Designing a minibinder against an Actinomycetes tail terminator

The target was a tail terminator from Actinomycetes, possibly a single domain of the full protein.

Target sequence: MSTGTTLPEVKRALVDALSARSGLSDVLVTYEYQQRDASPDRIWFGEDSETEAEIPTMRAGTKTVDETVTVPLVIQVLITDGRDAEAADLRASALMSEVQQQLAESPRIIPGVQWVVLTSWSHHVGPIGDTTSRGSRFDLSLQIRARLTP

Starting binder, 69 residues: DEEDEDMKEYLKLSLKNLRKLRESGMKENAREYMLAVWRYAKEENGPPEFIGVLPPELKEELEKLIKEQ

Computed backbone of the complex, before any changes:
């Protein structure tokens, strides 16, 4: 994004695309964490991102800039009275599979994006945040590569 | 050209991700991901380079999954 708006547009587009998946129809997929909703299954974009802009290049007579942004996406599945840790892990893995499939199916989620790919993740089972809640959580690191044209 | 180079880099990153899934023991996720990448590459008329760079056991698994489609 030449004006610094690529990340918000990608996030919105991914939230919309993920929300539309039948395999995620009962998952709360949001742009950011939603404290008010009580869904045990959630996906949201984390707060920390990192942007790197590359040296401009000429393409078809037009100056272009490649931008690489790393952004966190969180998958969280709570352990509940009806769902033990093993079931939460299996559910979280299934949600991660839906996210990975979405990224693979539409790497160019909006115009100007070369790809959005998963590059790394971490997995935690146990306490969630500062609460007494427990769950299975994946913290995904997504790489967004965009080619910007003036 | 530039789109071919973008596709090549995308497939390299995808293979890296696939290997990490396998190393993490996420075999089912890896299978689904591998198939999704293959479908995308095929739809975009991408070169068969993705299959060509797979380790033999994954290549066999992909071919089996394609057959089951």
């Amino acid at each position: 994004m030449s004006t610094g708006t690529t990340l918000p547009e990608v996030k919105r587009a991914l939230v919309d695309a993920l929300s539309a998946r039948s395999g995620l129809s009962d998952v709360l997929v949001t742009y950011e964490y939603q404290q008010r909703d009580a869904s045990p299954d959630r996906i949201w974009f984390g707060e920390d991102s990192e942007t790197e802009a590359e040296i401009p290049t000429m393409r078809a007579g037009t100056k272009t800039v490649d931008e690489t942004v790393t952004v966190p996406l969180v998958i969280q599945v709570l352990i509940t009275d009806g769902r033990d840790a093993e079931a939460a892990d299996l559910r979280a893995s299934a949600l991660m599979s839906e996210v990975q499939q979405q990224l693979a199916e539409s790497p160019r989620i909006i115009p100007g994006v070369q790809w959005v790919v998963l590059t790394s993740w971490s997995h935690h089972v146990g306490p969630i945040g500062d609460t007494t809640s427990r769950g299975s959580r994946f913290d995904l690191s997504l790489q967004i590569r965009a080619r910007l044209t003036p | 050209d530039e789109e071919d180079e973008d596709m090549k880099e995308y497939l390299k990153l995808s293979l890296k991700n696939l290997r990490k899934l396998r190393e993490s023991g996420m075999k089912e996720n890896a299978r689904e991901y591998m198939l999704a990448v293959w479908r995308y590459a095929k739809e975009e008329n991408g070169p068969p380079e993705f299959i060509g760079v797979l380790p033999p056991e994954l290549k066999e698994e992909l071919e089996k999954l394609i057959k089951e489609q």

The site on the target spanned a helix (S93 to E105), a loop (P107, R108) and neighbouring strands, chiefly Q114 to W121, with R59 and F138. The binder faced it with its first two helices and the loop between them. Every structure and binding outcome here came from prediction, not measurement. Each variant was built on the best design so far, called the reference.

1. The first variant changed binder helix 2: A to Y at position 36 and Y to R at 40. A36 had rested against target Q101, and Y40 against target P107. Predicted affinity fell sharply, and the complex could not be modelled reliably. Tyrosine may have crowded the target helix, or arginine repelled target R108.

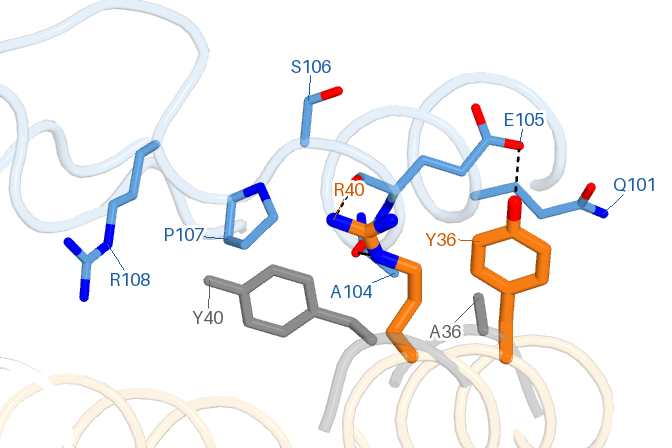
A36Y and Y40R near target Q101, P107 and R108, with old side chains gray, new ones orange and target residues blue. These views use one predicted model apiece and draw its polar contacts as dashes; the text follows the consensus of the predictions, so the two can differ.

2. The substitutions were D to S at position 1, N to T at 17 and E to K at 23. Only N17 had a steady contact, with target L118. The trio likely made a tighter binder and became the reference. T17 hydrogen-bonded to the backbone of target L118, a plausible but unisolated source of the gain.

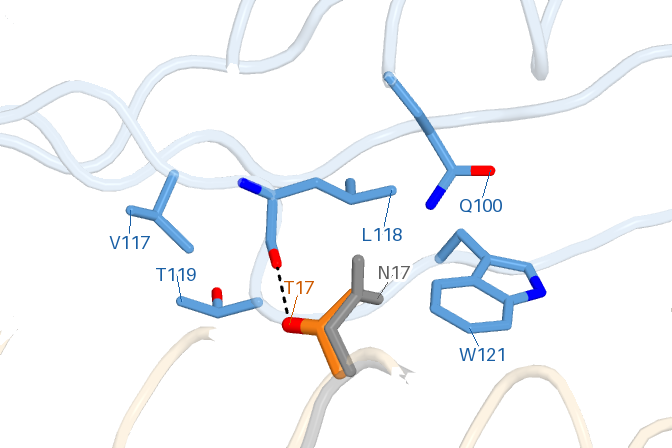
N17T beside target V117, L118 and T119.

3. Next came K to H at position 20, M to W at 26 and Y to N at 40. K20 had hydrogen-bonded to the target's T119 backbone and lain against its W121; M26 had touched target M96, W121 and F138, and Y40 target P107. This binder was probably much weaker than the reference. H20 lost the hydrogen bond, perhaps lacking lysine's reach, while bulky W26 shifted to target S93, H123 and F138.

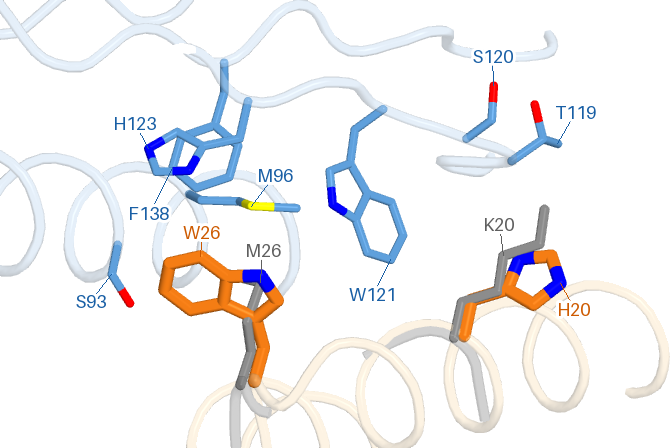
K20H and M26W near target T119, W121 and F138.

4. This variant carried E to Q at position 3, L to I at 13 and Y to L at 40. The old residues had grazed target R108 and touched target W115 and P107, respectively. Predicted binding stayed steady, and the reference was kept. I13 reached target W115 and V117, and L40 still met P107, suggesting that other nonpolar shapes could serve.

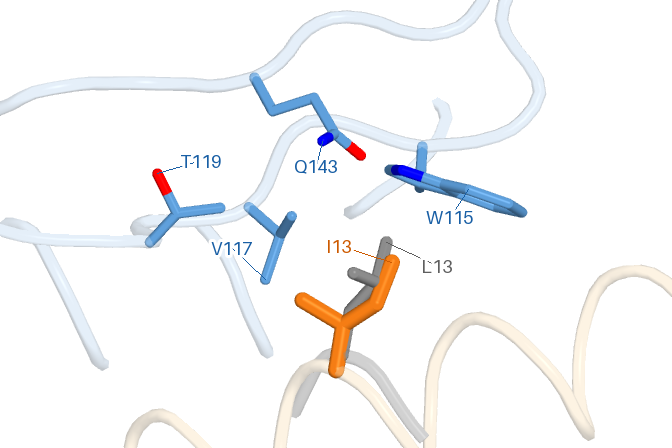
L13I beside target W115 and V117.

5. The substitutions M to F at position 7 and E to N at 44 replaced residues with no lasting target contact. Modelled binding resembled that of the reference, which stayed. Neither new residue engaged the target, probably explaining the indifference.

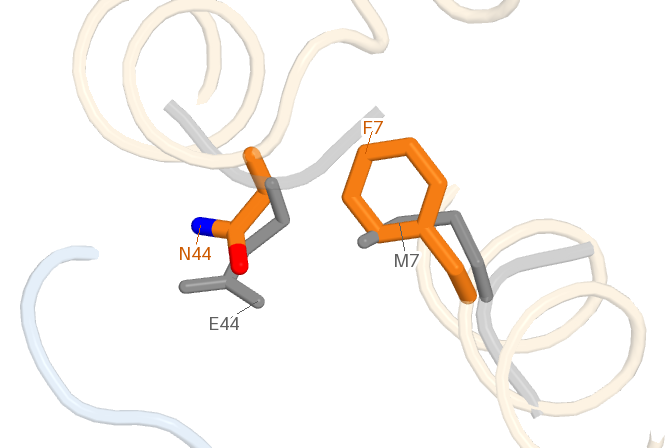
M7F and E44N, with no target residue near enough to draw.

6. Three aspartates went in: K to D at position 20, N to D at 29 and Y to D at 40. K20 and N29 had hydrogen-bonded to the target backbone at T119 and S93, and Y40 had covered target P107. Predicted affinity dropped steeply. D29 bonded to target S97 and D40 formed a salt bridge with target R108, but all three earlier contacts vanished. A charged carboxylate cannot donate a hydrogen bond to a backbone carbonyl, which may have mattered.

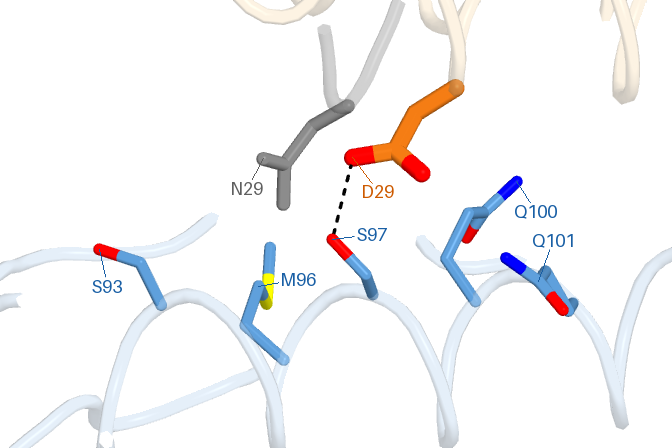
N29D near target S93, S97 and Q100.

7. The variant had S to V at position 14 and G to Y at 46, where neither old residue held the target. The pair likely tightened binding and was carried forward. The new residues made no steady target contact either. Elsewhere, binder L13 gained target V117 and binder E32 bonded to target S97, but other contacts lapsed, leaving the cause unclear.

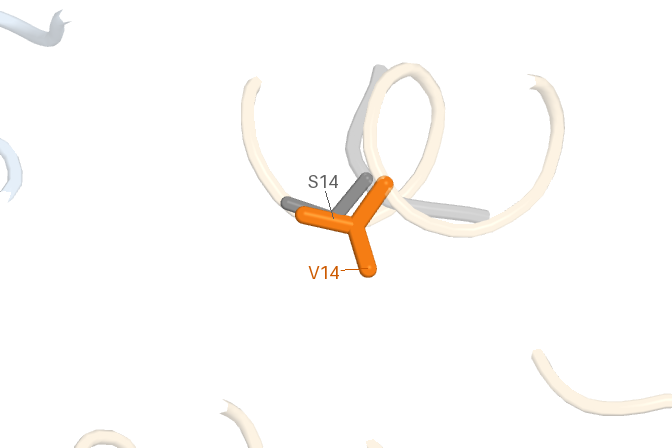
S14V, with no target residue within drawing range.

8. The substitutions were D to A at position 6, L to A at 21 and A to L at 36. D6 had bonded to target Q114 and R147, L21 had touched target Q100 and W121, and A36 target Q101. The result was probably a far weaker binder. A6 lost its polar bonds, A21 kept only W121, and L36 pressed against both Q100 and Q101. Reduced packing at 21 or crowding at 36 could have been responsible.

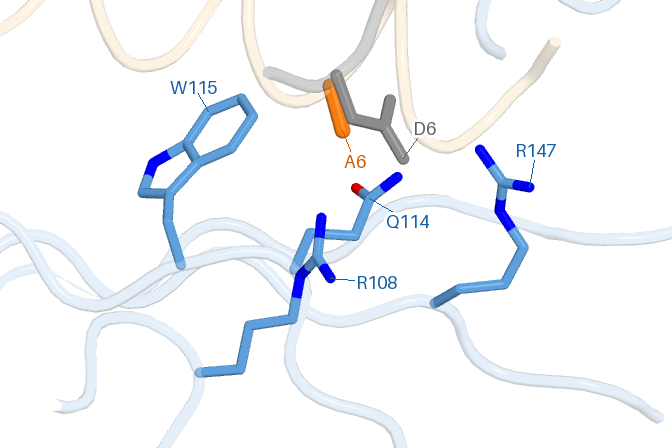
D6A near target Q114, W115 and R147.

9. Here the changes were D to S at position 6 and T to L at 17. D6 had engaged target Q114 and R147, and T17 the backbone of target L118. Computed binding held level, so neither was adopted. S6 only brushed the target, while L17 lay against target L118 and W121. Either the lost polar bonds mattered little or nonpolar packing compensated.

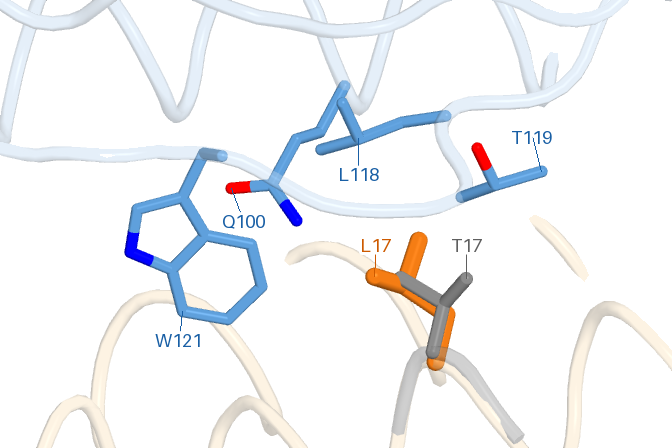
T17L beside target L118 and W121.

10. This variant combined E to P at position 2, M to I at 26 and Y to M at 33. E2 had formed salt bridges with target R59 and R147, M26 had touched target M96, W121 and F138, and Y33 had lain across target Q100 and A104. Predicted binding trailed the reference badly. I26 kept methionine's partners, but P2 lost the salt bridges and M33 lost A104, making those two the likelier causes.

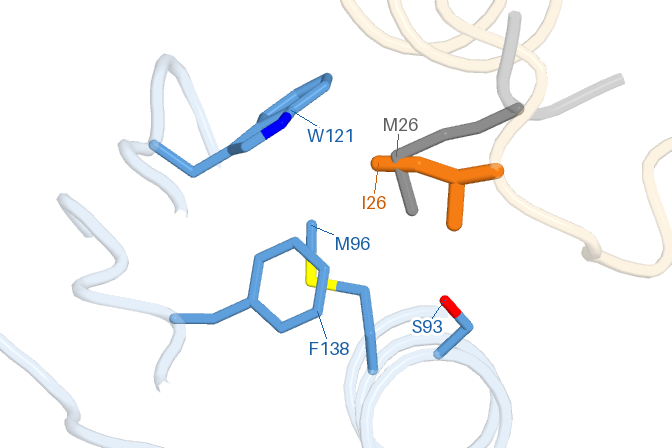
M26I among target M96, W121 and F138.

11. The substitutions were M to Y at position 26, Y to R at 33 and E to Y at 44. M26 had occupied the target's M96, W121 and F138 patch, Y33 had covered target Q100 and A104, and E44 had skimmed target R108. Expected affinity went down greatly. Y26 retained only F138, and R33 bonded to the Q100 backbone but left A104. Arginine may have been a poor replacement for a flat ring against this helix.

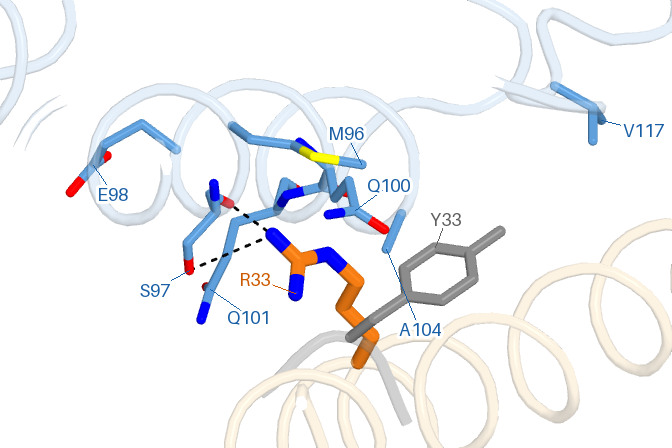
Y33R near target Q100, Q101 and A104.

12. Next were T to Q at position 17, K to I at 20 and M to E at 26. T17 and K20 had bonded to the target backbone at L118 and T119, and M26 had filled the patch by target W121. These likely made a looser binder. Both backbone bonds disappeared, and E26 left the patch to bond with target S93. Since variant 9 had tolerated losing the T17 bond, suspicion fell more on positions 20 and 26.

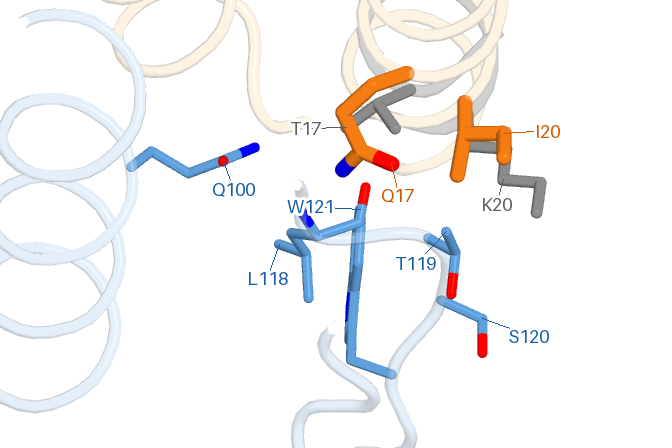
T17Q and K20I beside target L118, T119 and W121.

13. The variant had M to A at position 26 and E to N at 44. M26 had contacted target M96, W121 and F138, whereas E44 had only grazed target R108. It was probably no different a binder from the reference, which remained. Neither new residue held the target. Methionine's packing thus seemed dispensable, so earlier losses more likely reflected ill-fitting replacements or accompanying substitutions.

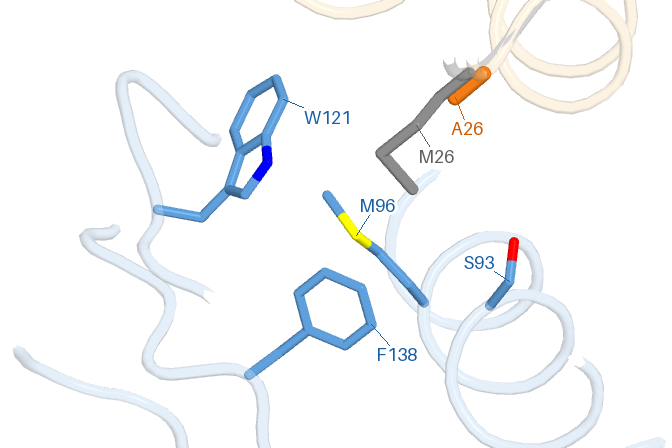
M26A near target M96, W121 and F138.

14. The substitutions were E to N at position 2 and Y to R at 33. E2 had paired with target R59 and R147, and Y33 had covered target Q100 and A104. Together they lowered predicted binding severely. Both new residues made only glancing contacts. Every variant lacking Y33 had fared badly, suggesting that the ring mattered, although it was never changed alone.

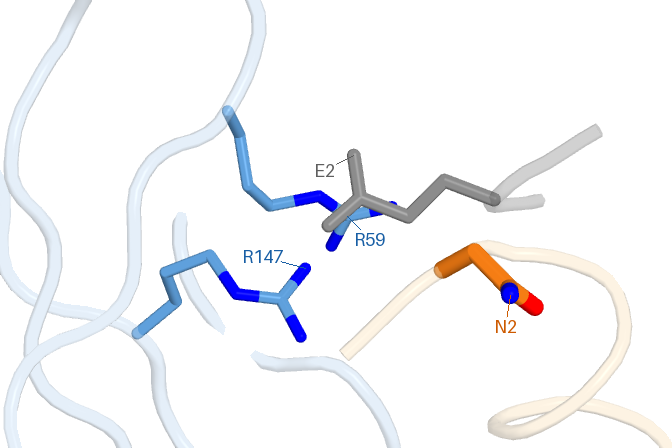
E2N near target R59 and R147.

15. This variant carried D to E at position 6, R to K at 39 and P to D at 48. Only D6 had engaged the target, at Q114 and R147. Modelled binding surpassed that of the reference, and all three were kept. E6 formed a salt bridge with target R108 and lay along target Q114 and W115. Its extra reach may have helped, though K39 or D48 could have acted indirectly.

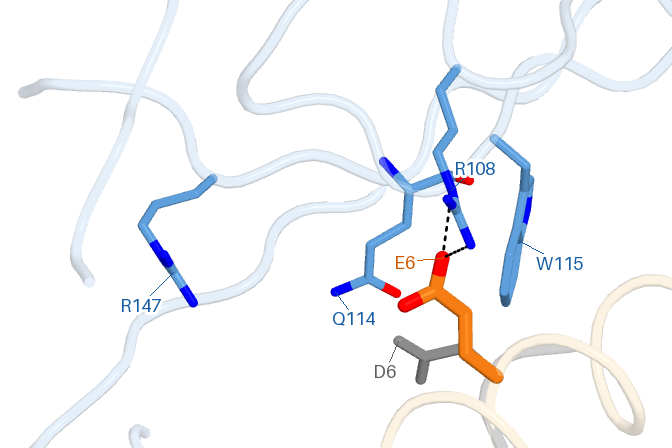
D6E near target R108, Q114, W115 and R147.

16. The changes were E to D at position 6 and T to I at 17. E6 had paired with target R108, and T17 had bonded to the target's L118 backbone. Predicted affinity held steady, leaving the reference in place. D6 returned to target Q114 and R147, and I17 nestled against target L118 and T119. Either acid seemed workable, weakening the case that E6 alone explained the preceding gain.

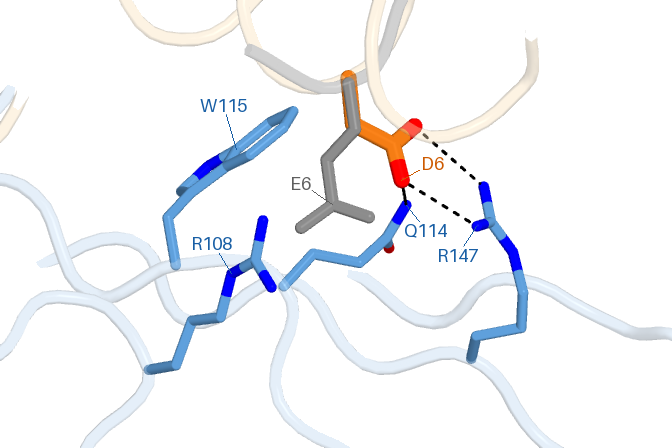
E6D near target R108, Q114 and R147.

17. The substitutions were E to V at position 9 and L to K at 21, whose old residues had touched target W115 and W121, respectively. They likely made the binder neither tighter nor looser, and were not kept. V9 still met W115, while K21 retained W121 and hydrogen-bonded to target Q100. Lysine's long aliphatic stem probably stood in for leucine.

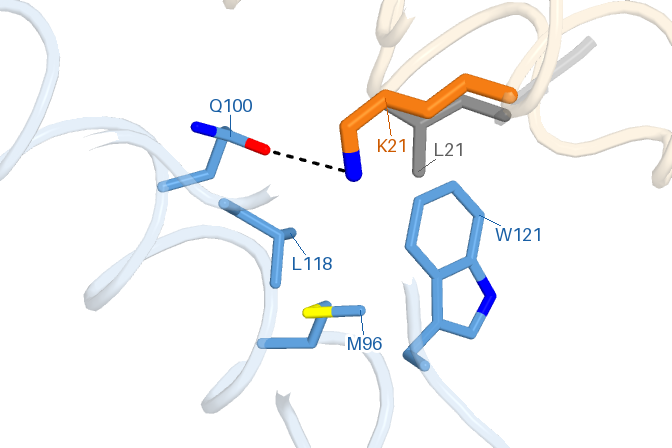
L21K beside target Q100 and W121.

The best design overall was variant 15, which included the substitutions of variants 2 and 7. It was predicted to bind far better than the start, with a confidently modelled interface.

Final sequence: SEEDEEMKEYLKLVLKTLRKLRKSGMKENAREYMLAVWKYAKEENYPDEFIGVLPPELKEELEKLIKEQ

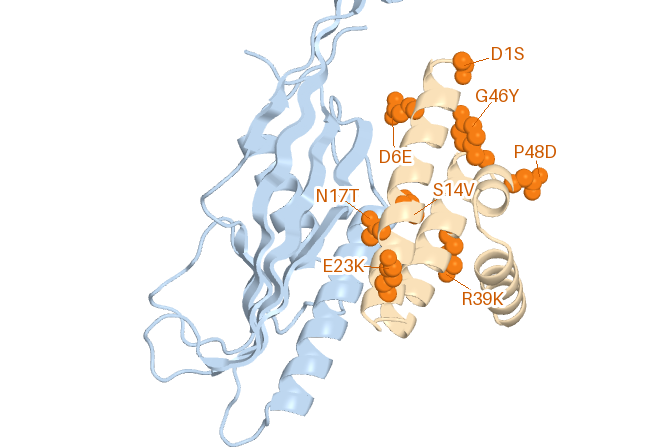
The final complex, with the target pale blue, the binder pale orange and side chains that differ from the start as orange spheres.

Because substitutions always came in groups, the lessons were inferences. Along the target's strands, the predictions favored a binder with lysine at 20 to reach the T119 backbone, leucine or isoleucine at 13 against W115 and V117, and leucine or lysine at 21 against W121. Binder position 17 accepted threonine, leucine or isoleucine. Acids at binder positions 2 and 6 suited the target's arginines, although serine was tolerated at 6.

Along the target's helix and loop, the predictions favored binder Y33 over Q100 and A104, a small residue at 36, asparagine at 29, and tyrosine or leucine at 40 against P107. Methionine or alanine served at binder position 26. They argued against replacing binder K20 or Y33, enlarging 36, putting aromatic or acidic residues at 26, and placing charged or small polar residues at 40.